Client: The target is an NYN domain-containing protein from unclassified Propioniciclava: MDAEVIGALLDGFTCPWTFSRAFDTVLDTDEAWRAVARLPGIDGVRTAGSARALEHGLDDLVRRARADARVAALVVADGELHPDHVPWLARAGVRQFHVADQVRPGGSRKAYVDEGLVRSWRRLVDTEVAHARR

The starting minibinder is: SDEKAEVKEARKRLAEILAELGPGSAHTLEIDAFDADDDDDDDDRLLRVTVSAVNPDGAGVPETRSFWFPVR

Co-folded model of the target and the binder:
Amino acid sequence: MDAEVIGALLDGFTCPWTFSRAFDTVLDTDEAWRAVARLPGIDGVRTAGSARALEHGLDDLVRRARADARVAALVVADGELHPDHVPWLARAGVRQFHVADQVRPGGSRKAYVDEGLVRSWRRLVDTEVAHARR
Amino acid sequence: SDEKAEVKEARKRLAEILAELGPGSAHTLEIDAFDADDDDDDDDRLLRVTVSAVNPDGAGVPETRSFWFPVR
């Protein structure tokens, strides 16, 4: 439904764009994936695979990404991402991961981003994605 | 209601923001959706468009503008 409006909005614009975790609130997820995957310029869908968190939606995302490479390419894994989720998602073909509080000391929203935590998350993602490509 | 008019106005606002942020700059968008207040014959939803641009010198926080508009 929103896909037609978004398509009309972006017609003629070439900016890459990401659809938010509002994706996780749709009733018919299969239809939603088909609709957004056709939209020009989309390069990400932020999703936990669930209206809750990645811990709850991991299996569904892994299943969908394994079944459809287009879905795998679009997923931006988001929603309390934990390091243990990364190997499963990467093996399924997911290449994009969202962290925010995870790169702040103690997970605090009041703390500044910690460069060391960013490097650790980057190394984890790069390592697991490299393993999955083999 | 008049979805085509809302989209036309939103396209104008998007074009204005892109021009303000720099026609040659790299831009990324995020599109978010909200359920509006639920009443009997109105399917009010809001789309929010956030446009981000990287500052040309790489200094500081990327410049960001947002707007939203109603849809069915």

Consultant: Every structure and binding outcome here comes from computational prediction, not from measurement.

Client: What happens with L18I/D32N/F69Y/R72N? The binder's Leu18 rests on the target's Phe13 and Cys15, Asp32 hydrogen-bonds to its Ser20, and Phe69 lies against its Val5 and Leu9. Arg72 has no steady partner.

Consultant: That is a large predicted loss, with no reliable placement of the binder. The tyrosine hydroxyl may sit poorly among nonpolar neighbors, but no mutation can be singled out.

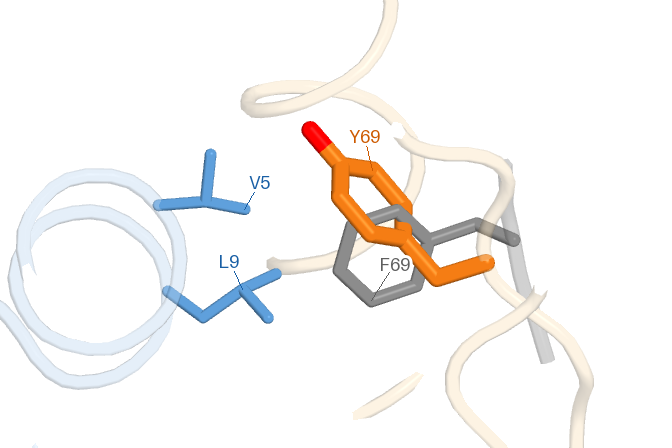
F69Y beside the target's Val5 and Leu9, with the old side chain gray, the new one orange and target residues blue. The close-ups each come from a single predicted structure, whose polar contacts are dashed; only those that persist from model to model count as bonds in the text.

Client: And E3L/R11L/L29V/I31V? Glu3 touches the target's Val5, while Arg11 hydrogen-bonds to its backbone at Ala8, Leu9 and Asp11. Leu29 and Ile31 pair with the target's strand, Leu29 covering its Cys15 and Trp17, and Ile31 its Ile6, Leu10, Trp17 and Phe19.

Consultant: The modelled interface deteriorates sharply, and the binder's position becomes uncertain. Leucine cannot make arginine's side-chain hydrogen bonds, and the smaller valines may leave gaps.

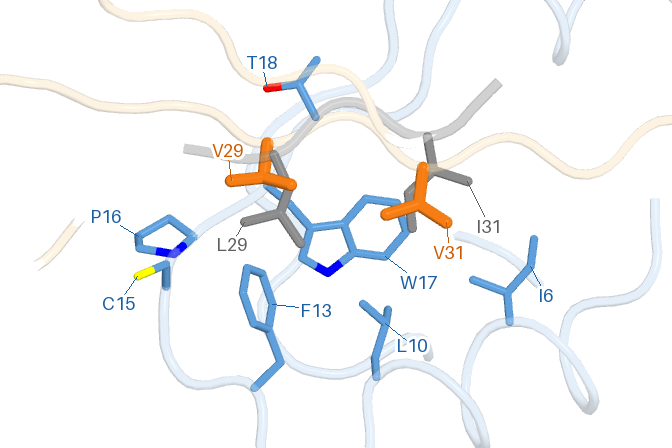
I31V and L29V with the target's Ile6, Leu10, Cys15 and Trp17.

Client: What about L14E/A15D/E30D/V49L? Leu14 and Ala15 lie against the target's Phe13, Glu30 forms a salt bridge with its Arg46, and Val49 grazes its Leu9.

Consultant: This is predicted to diminish binding greatly, leaving no dependable complex. Charges beside an aromatic ring are plausibly costly to bury, and the shorter aspartate at 30 may struggle to reach the target's Arg46.

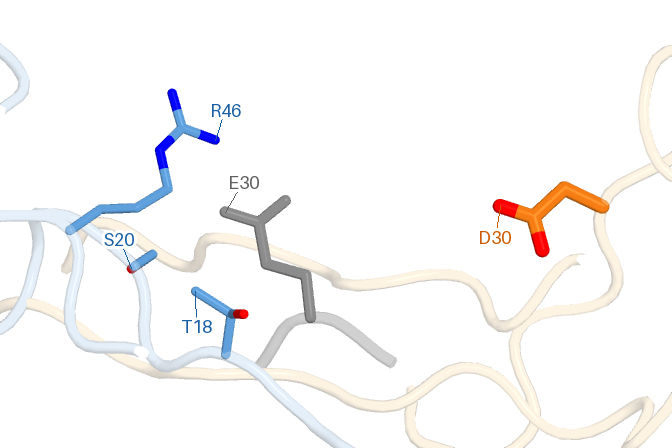
E30D, laid onto the earlier design's pose, with the target's Thr18, Ser20 and Arg46.

Client: How does V7M do? Val7, in the binder's helix, touches the target's Ala8.

Consultant: The modelled interaction gets much weaker, with no settled arrangement. Methionine is also hydrophobic, so its longer, unbranched shape may be the difficulty.

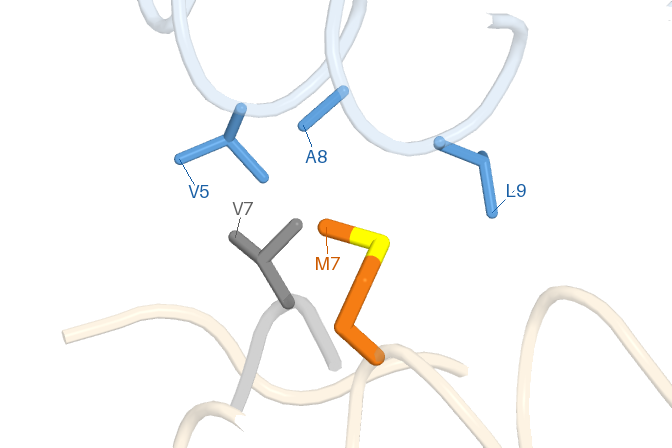
V7M near the target's Val5, Ala8 and Leu9.

Client: Take A10V/L18I/I31F/A33D. Ala10 brushes the target's Leu9, and Ala33 its Asp2, Ser20 and Ala22. Leu18 covers the target's Phe13 and Cys15, and Ile31 sits in the hydrophobic patch around its Trp17.

Consultant: A heavy predicted loss follows, and the binder cannot be placed with confidence. Phenylalanine might overfill the space at 31, though the other mutations could contribute.

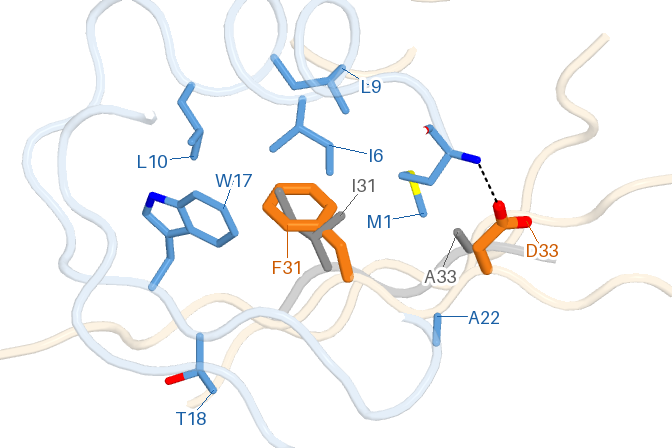
I31F and A33D with the target's Met1, Ile6, Leu10, Trp17 and Ala22.

Client: What does E3F do? Glu3, near the start of the binder's helix, leans on the target's Val5.

Consultant: The modelled interface deteriorates badly, and no trustworthy complex emerges. A rigid ring may fit poorly there, but that modest contact hardly explains so large an effect.

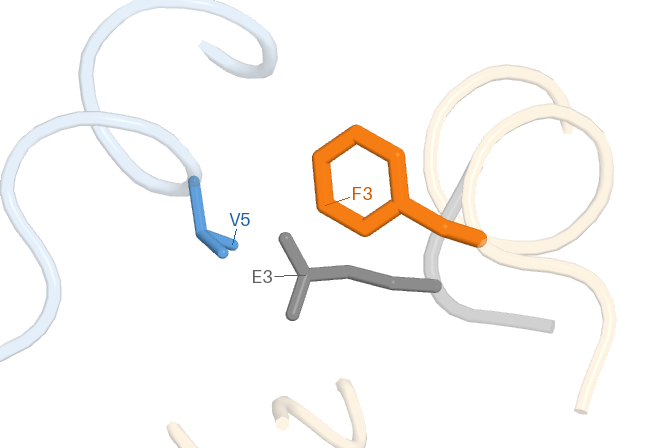
E3F beside the target's Val5.

Client: And H27I? His27, on the binder's first strand, only skims the target's Cys15 and Pro16.

Consultant: It is predicted to diminish binding severely, with the binder's placement unresolved. The contacts don't account for this; histidine might matter to the binder's own shape.

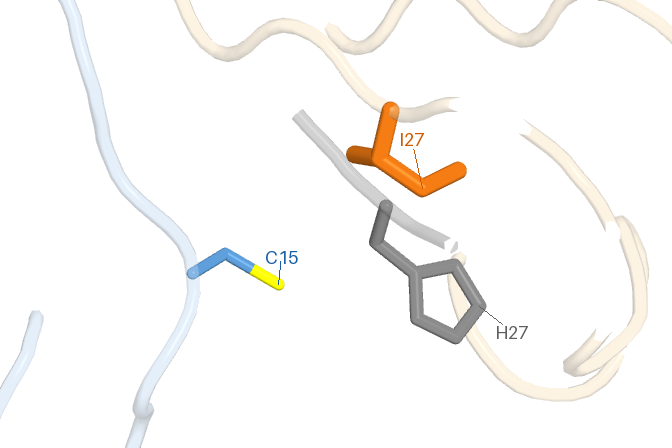
H27I beside the target's Cys15.

Client: What comes of E3D/R11L/H27P/I31V? Glu3 meets the target's Val5, Arg11 bonds to its backbone, His27 skims its Cys15 and Pro16, and Ile31 fills the patch around its Trp17.

Consultant: The modelled interaction becomes far weaker, without a credible bound position. Proline lacks a backbone NH and may disturb the strand, while the mutations at 11 and 31 remove hydrogen-bond donors and bulk. Their effects can't be separated.

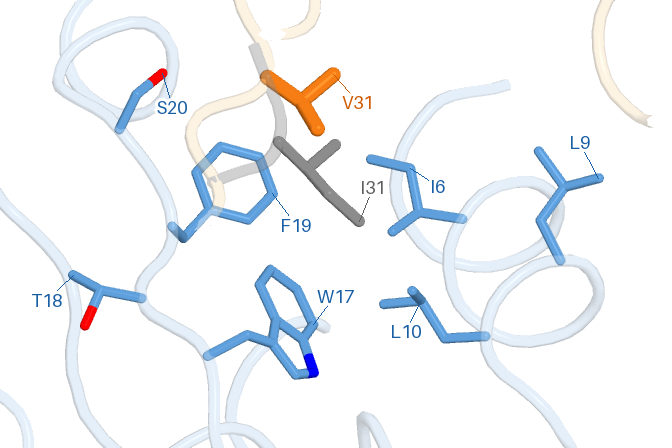
I31V among the target's Ile6, Leu10, Trp17 and Phe19.

Client: What about R11V alone? Besides bonding to the backbone of the target's Ala8, Leu9 and Asp11, Arg11 lies along its Leu9 and Phe13.

Consultant: The predicted loss is large, and the complex is poorly defined. Arginine probably caps the exposed carbonyls at the end of the target's helix, which short, nonpolar valine cannot do. The starting sequence remains the working design.

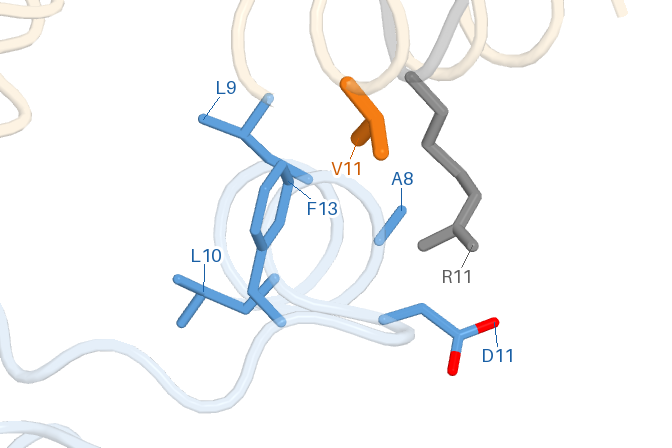
R11V with the target's Ala8, Leu9, Asp11 and Phe13.

Client: How does L18M fare? Leu18, in the binder's helix, rests on the target's Phe13 and Cys15.

Consultant: The modelled interface improves, and this becomes the working design. Met18 keeps the same partners, although the binder's Ile31 loses touch with the target's Leu10. Flexible, sulfur-containing methionine may settle better against the ring and the cysteine, but the contacts alone don't show why.

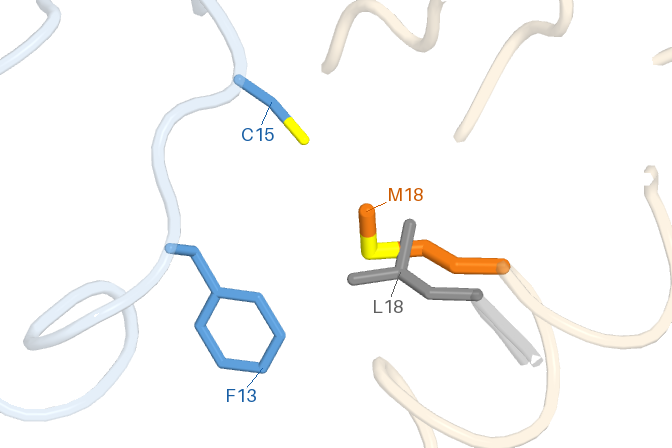
L18M against the target's Phe13 and Cys15.

Client: On that background, what of R11K/L14A/L29F/R45Q? Arg11 bonds to the target's backbone, Leu14 touches its Phe13, Leu29 covers its Cys15 and Trp17, and Arg45 forms a salt bridge with its Asp2.

Consultant: The modelled interaction gets much weaker, and the binder finds no definite seat. Lost packing at 14, extra bulk at 29 or the missing charge at 45 could each play a part.

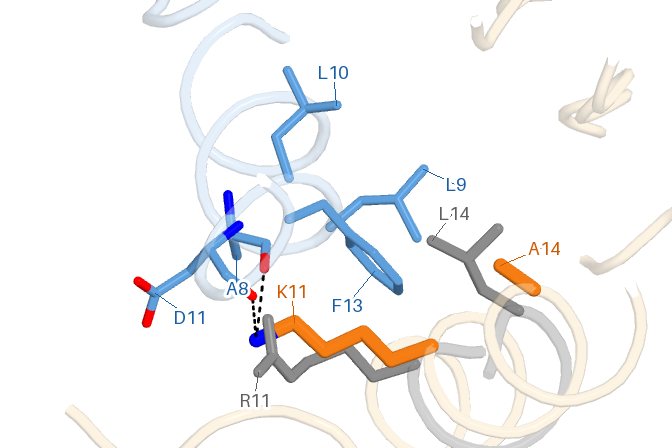
R11K and L14A with the target's Ala8, Leu9, Asp11 and Phe13.

Client: And E3L/R11K/A33E/V71I? Glu3 and Val71 both touch the target's Val5, Arg11 bonds to its backbone, and Ala33 just reaches its Asp2, Ser20 and Ala22.

Consultant: This is a predicted gain, and all four mutations join Met18 in the working design. Leu3 and Ile71 pack against the target's Val5. Lys11 bonds to the backbone of its Ala8 and Asp11 and touches its Leu9 and Phe13. Glu33 lies against the target's Met1 and Phe19 and hydrogen-bonds to the backbone of its Asp2.

Elsewhere, Ile31 regains the target's Leu10, while Arg45 loses its salt bridge. The new anchor at 33 and greasier cover for the target's Val5 are plausible reasons, but neither is isolated.

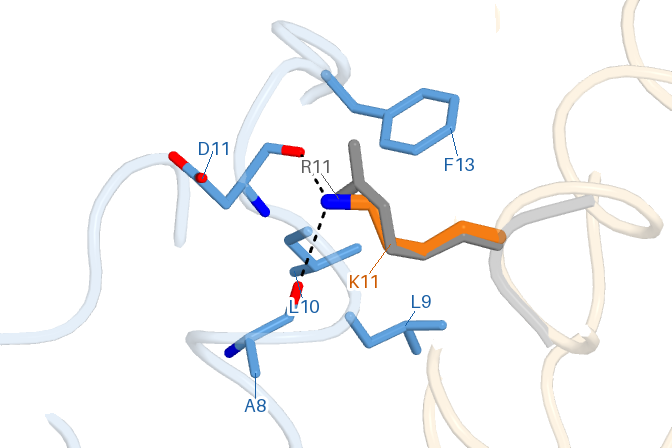
R11K with the target's Ala8, Leu9, Asp11 and Phe13.

Client: What happens with V7I/L14W/L29E/E33L? Val7 touches the target's Ala8, Leu14 its Phe13, and Leu29 its Cys15 and Trp17. Glu33 holds its N-terminal end.

Consultant: Together they are predicted to diminish binding drastically, and no reliable complex forms in the model. Glutamate at 29 would bring charge into a hydrophobic patch, tryptophan may crowd position 14, and leucine gives up the side-chain hydrogen bonding available at 33.

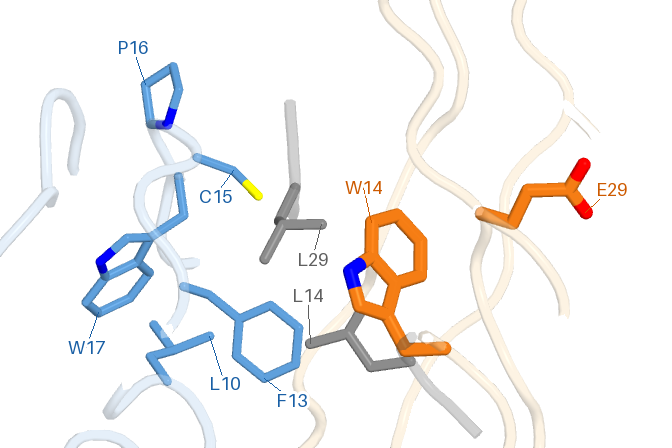
L29E and L14W, laid onto the earlier design's pose, with the target's Phe13, Cys15 and Trp17.

Client: What about K11R? Lys11 bonds to the backbone of the target's Ala8 and Asp11 and lies along its Leu9 and Phe13.

Consultant: Predicted binding is essentially unchanged, so the working design keeps lysine. Arginine adds a backbone bond to the target's Leu9 but drops the contact with its Phe13. Either long, positive side chain seems to serve, which suggests that R11K did not drive the earlier gain.

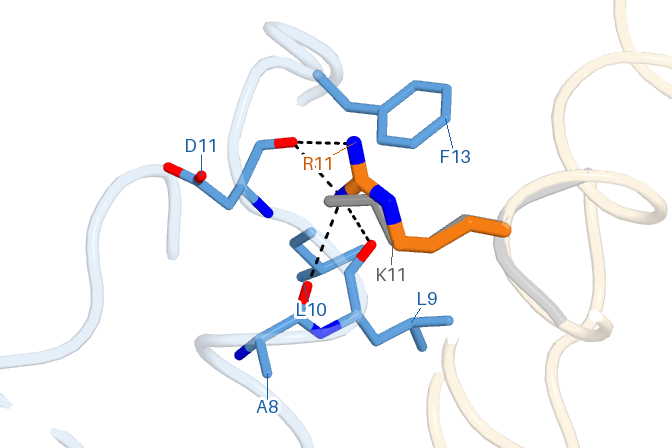
K11R with the target's Ala8, Leu9, Asp11 and Phe13.

Client: And L29F by itself? Leu29 covers the target's Cys15 and Trp17, and its backbone pairs with the target's Pro16 and Thr18.

Consultant: The modelled interface deteriorates greatly. Phe29 keeps those contacts and also reaches the target's Leu10 and Phe13, but Ile31 loses that Leu10. The binder's Ile71 and Arg72 now meet the target's Asp2, the latter through a salt bridge, while Glu33 comes close to that like charge. The ring may displace its neighbor and shift the fit, so extra contacts need not help.

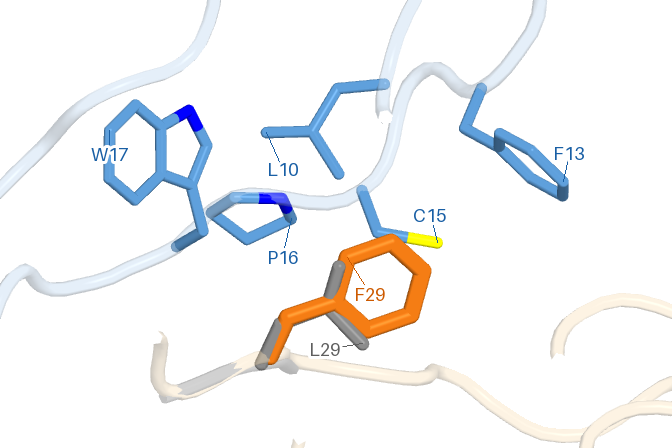
L29F with the target's Leu10, Phe13, Cys15 and Trp17.

Client: How about A10V/L29M/D32E/E33D? Ala10 grazes the target's Leu9, Leu29 covers its Cys15 and Trp17, Asp32 bonds to its Ser20, and Glu33 to the backbone of its Asp2.

Consultant: The result is a steep predicted loss, with the binder's position in doubt. Each mutation keeps its chemical class, so perhaps side-chain length and shape matter along this strand.

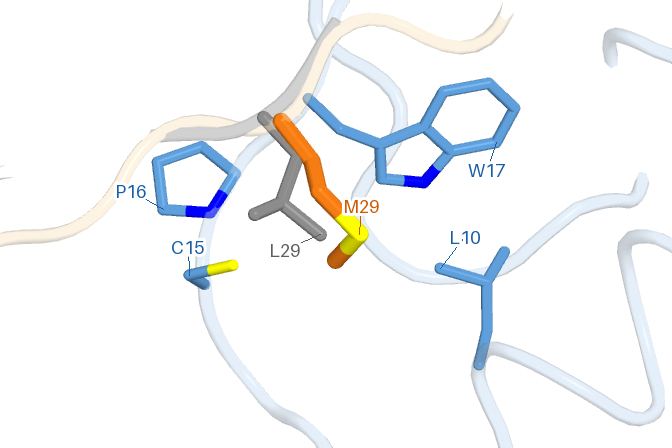
L29M with the target's Leu10, Cys15, Pro16 and Trp17.

Client: What does L14F/L29W/E30D/L47W give? Leu14 touches the target's Phe13, Leu29 its Cys15 and Trp17, and Leu47 its Ile6. Glu30 pairs with its Arg46.

Consultant: The modelled interaction gets far weaker, and no convincing placement appears. Aromatic replacements for the leucines probably crowd the interface, and the shorter acid may strain the salt bridge.

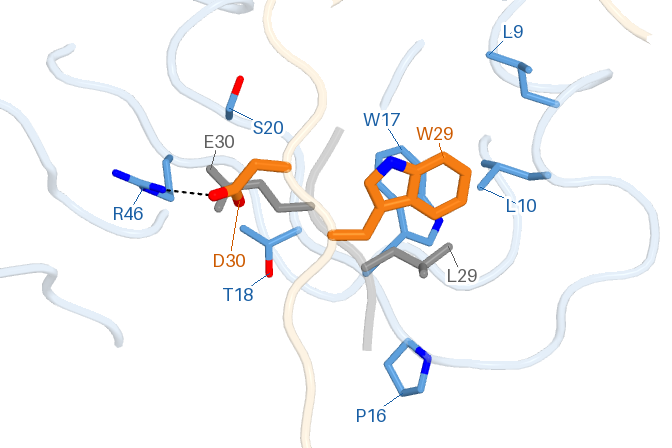
L29W and E30D with the target's Leu10, Trp17, Thr18 and Arg46.

Client: And V7I alone? Val7 rests against the target's Ala8.

Consultant: The modelled interface holds about level, so the working design keeps valine. Ile7 touches the target's Val5 as well as its Ala8. Isoleucine shares valine's branching near the backbone, which may be why it is tolerated where methionine is not.

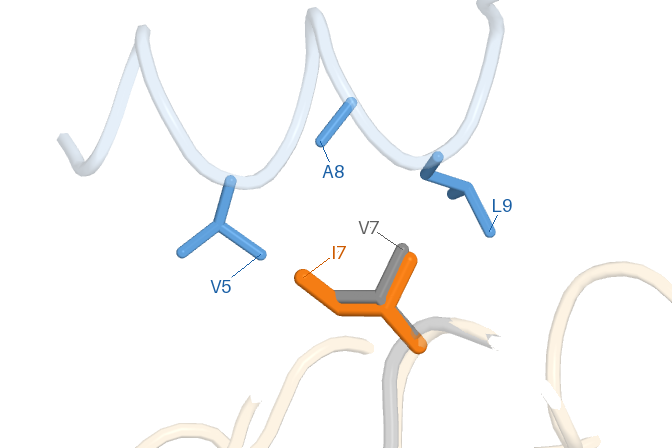
V7I near the target's Val5, Ala8 and Leu9.

Client: Which design is best overall?

Consultant: The one carrying E3L/R11K/L18M/A33E/V71I, a large predicted gain over the start, with a confidently modelled interface: SDLKAEVKEAKKRLAEIMAELGPGSAHTLEIDEFDADDDDDDDDRLLRVTVSAVNPDGAGVPETRSFWFPIR

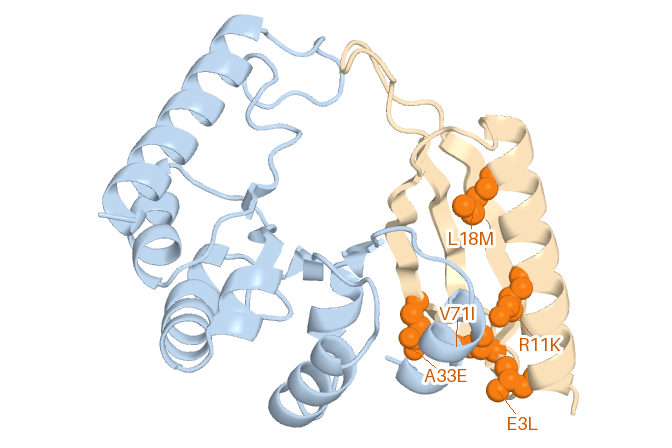
The whole final complex, with the target pale blue, the binder pale orange and side chains that differ from the start as orange spheres.

Client: So what does this target want from a binder?

Consultant: The predictions favor a strand that pairs with the target's backbone at Pro16, Thr18 and Ser20, with the binder's Leu29 and Ile31 fitting the hydrophobic patch around the target's Trp17. Alongside them, the binder's Glu30, Asp32 and Glu33 reach the target's Arg46, Ser20 and N-terminal backbone, although none is tested alone.

On the binder's helix, they favor lysine or arginine at 11 to bond to the target's backbone, methionine at 18, and valine or isoleucine at 7. The binder's Leu14 and Ala15 help cover the target's Phe13, while its Leu3, Leu47, Phe69 and Ile71 cover the target's Val5, Ile6 and Leu9.

They disfavor phenylalanine at binder positions 3 and 29, methionine at 7, valine at 11 and isoleucine at 27. Less certainly, since the evidence comes from combined mutations, they argue against charges at 14, 15 and 29, and against resizing Ile31.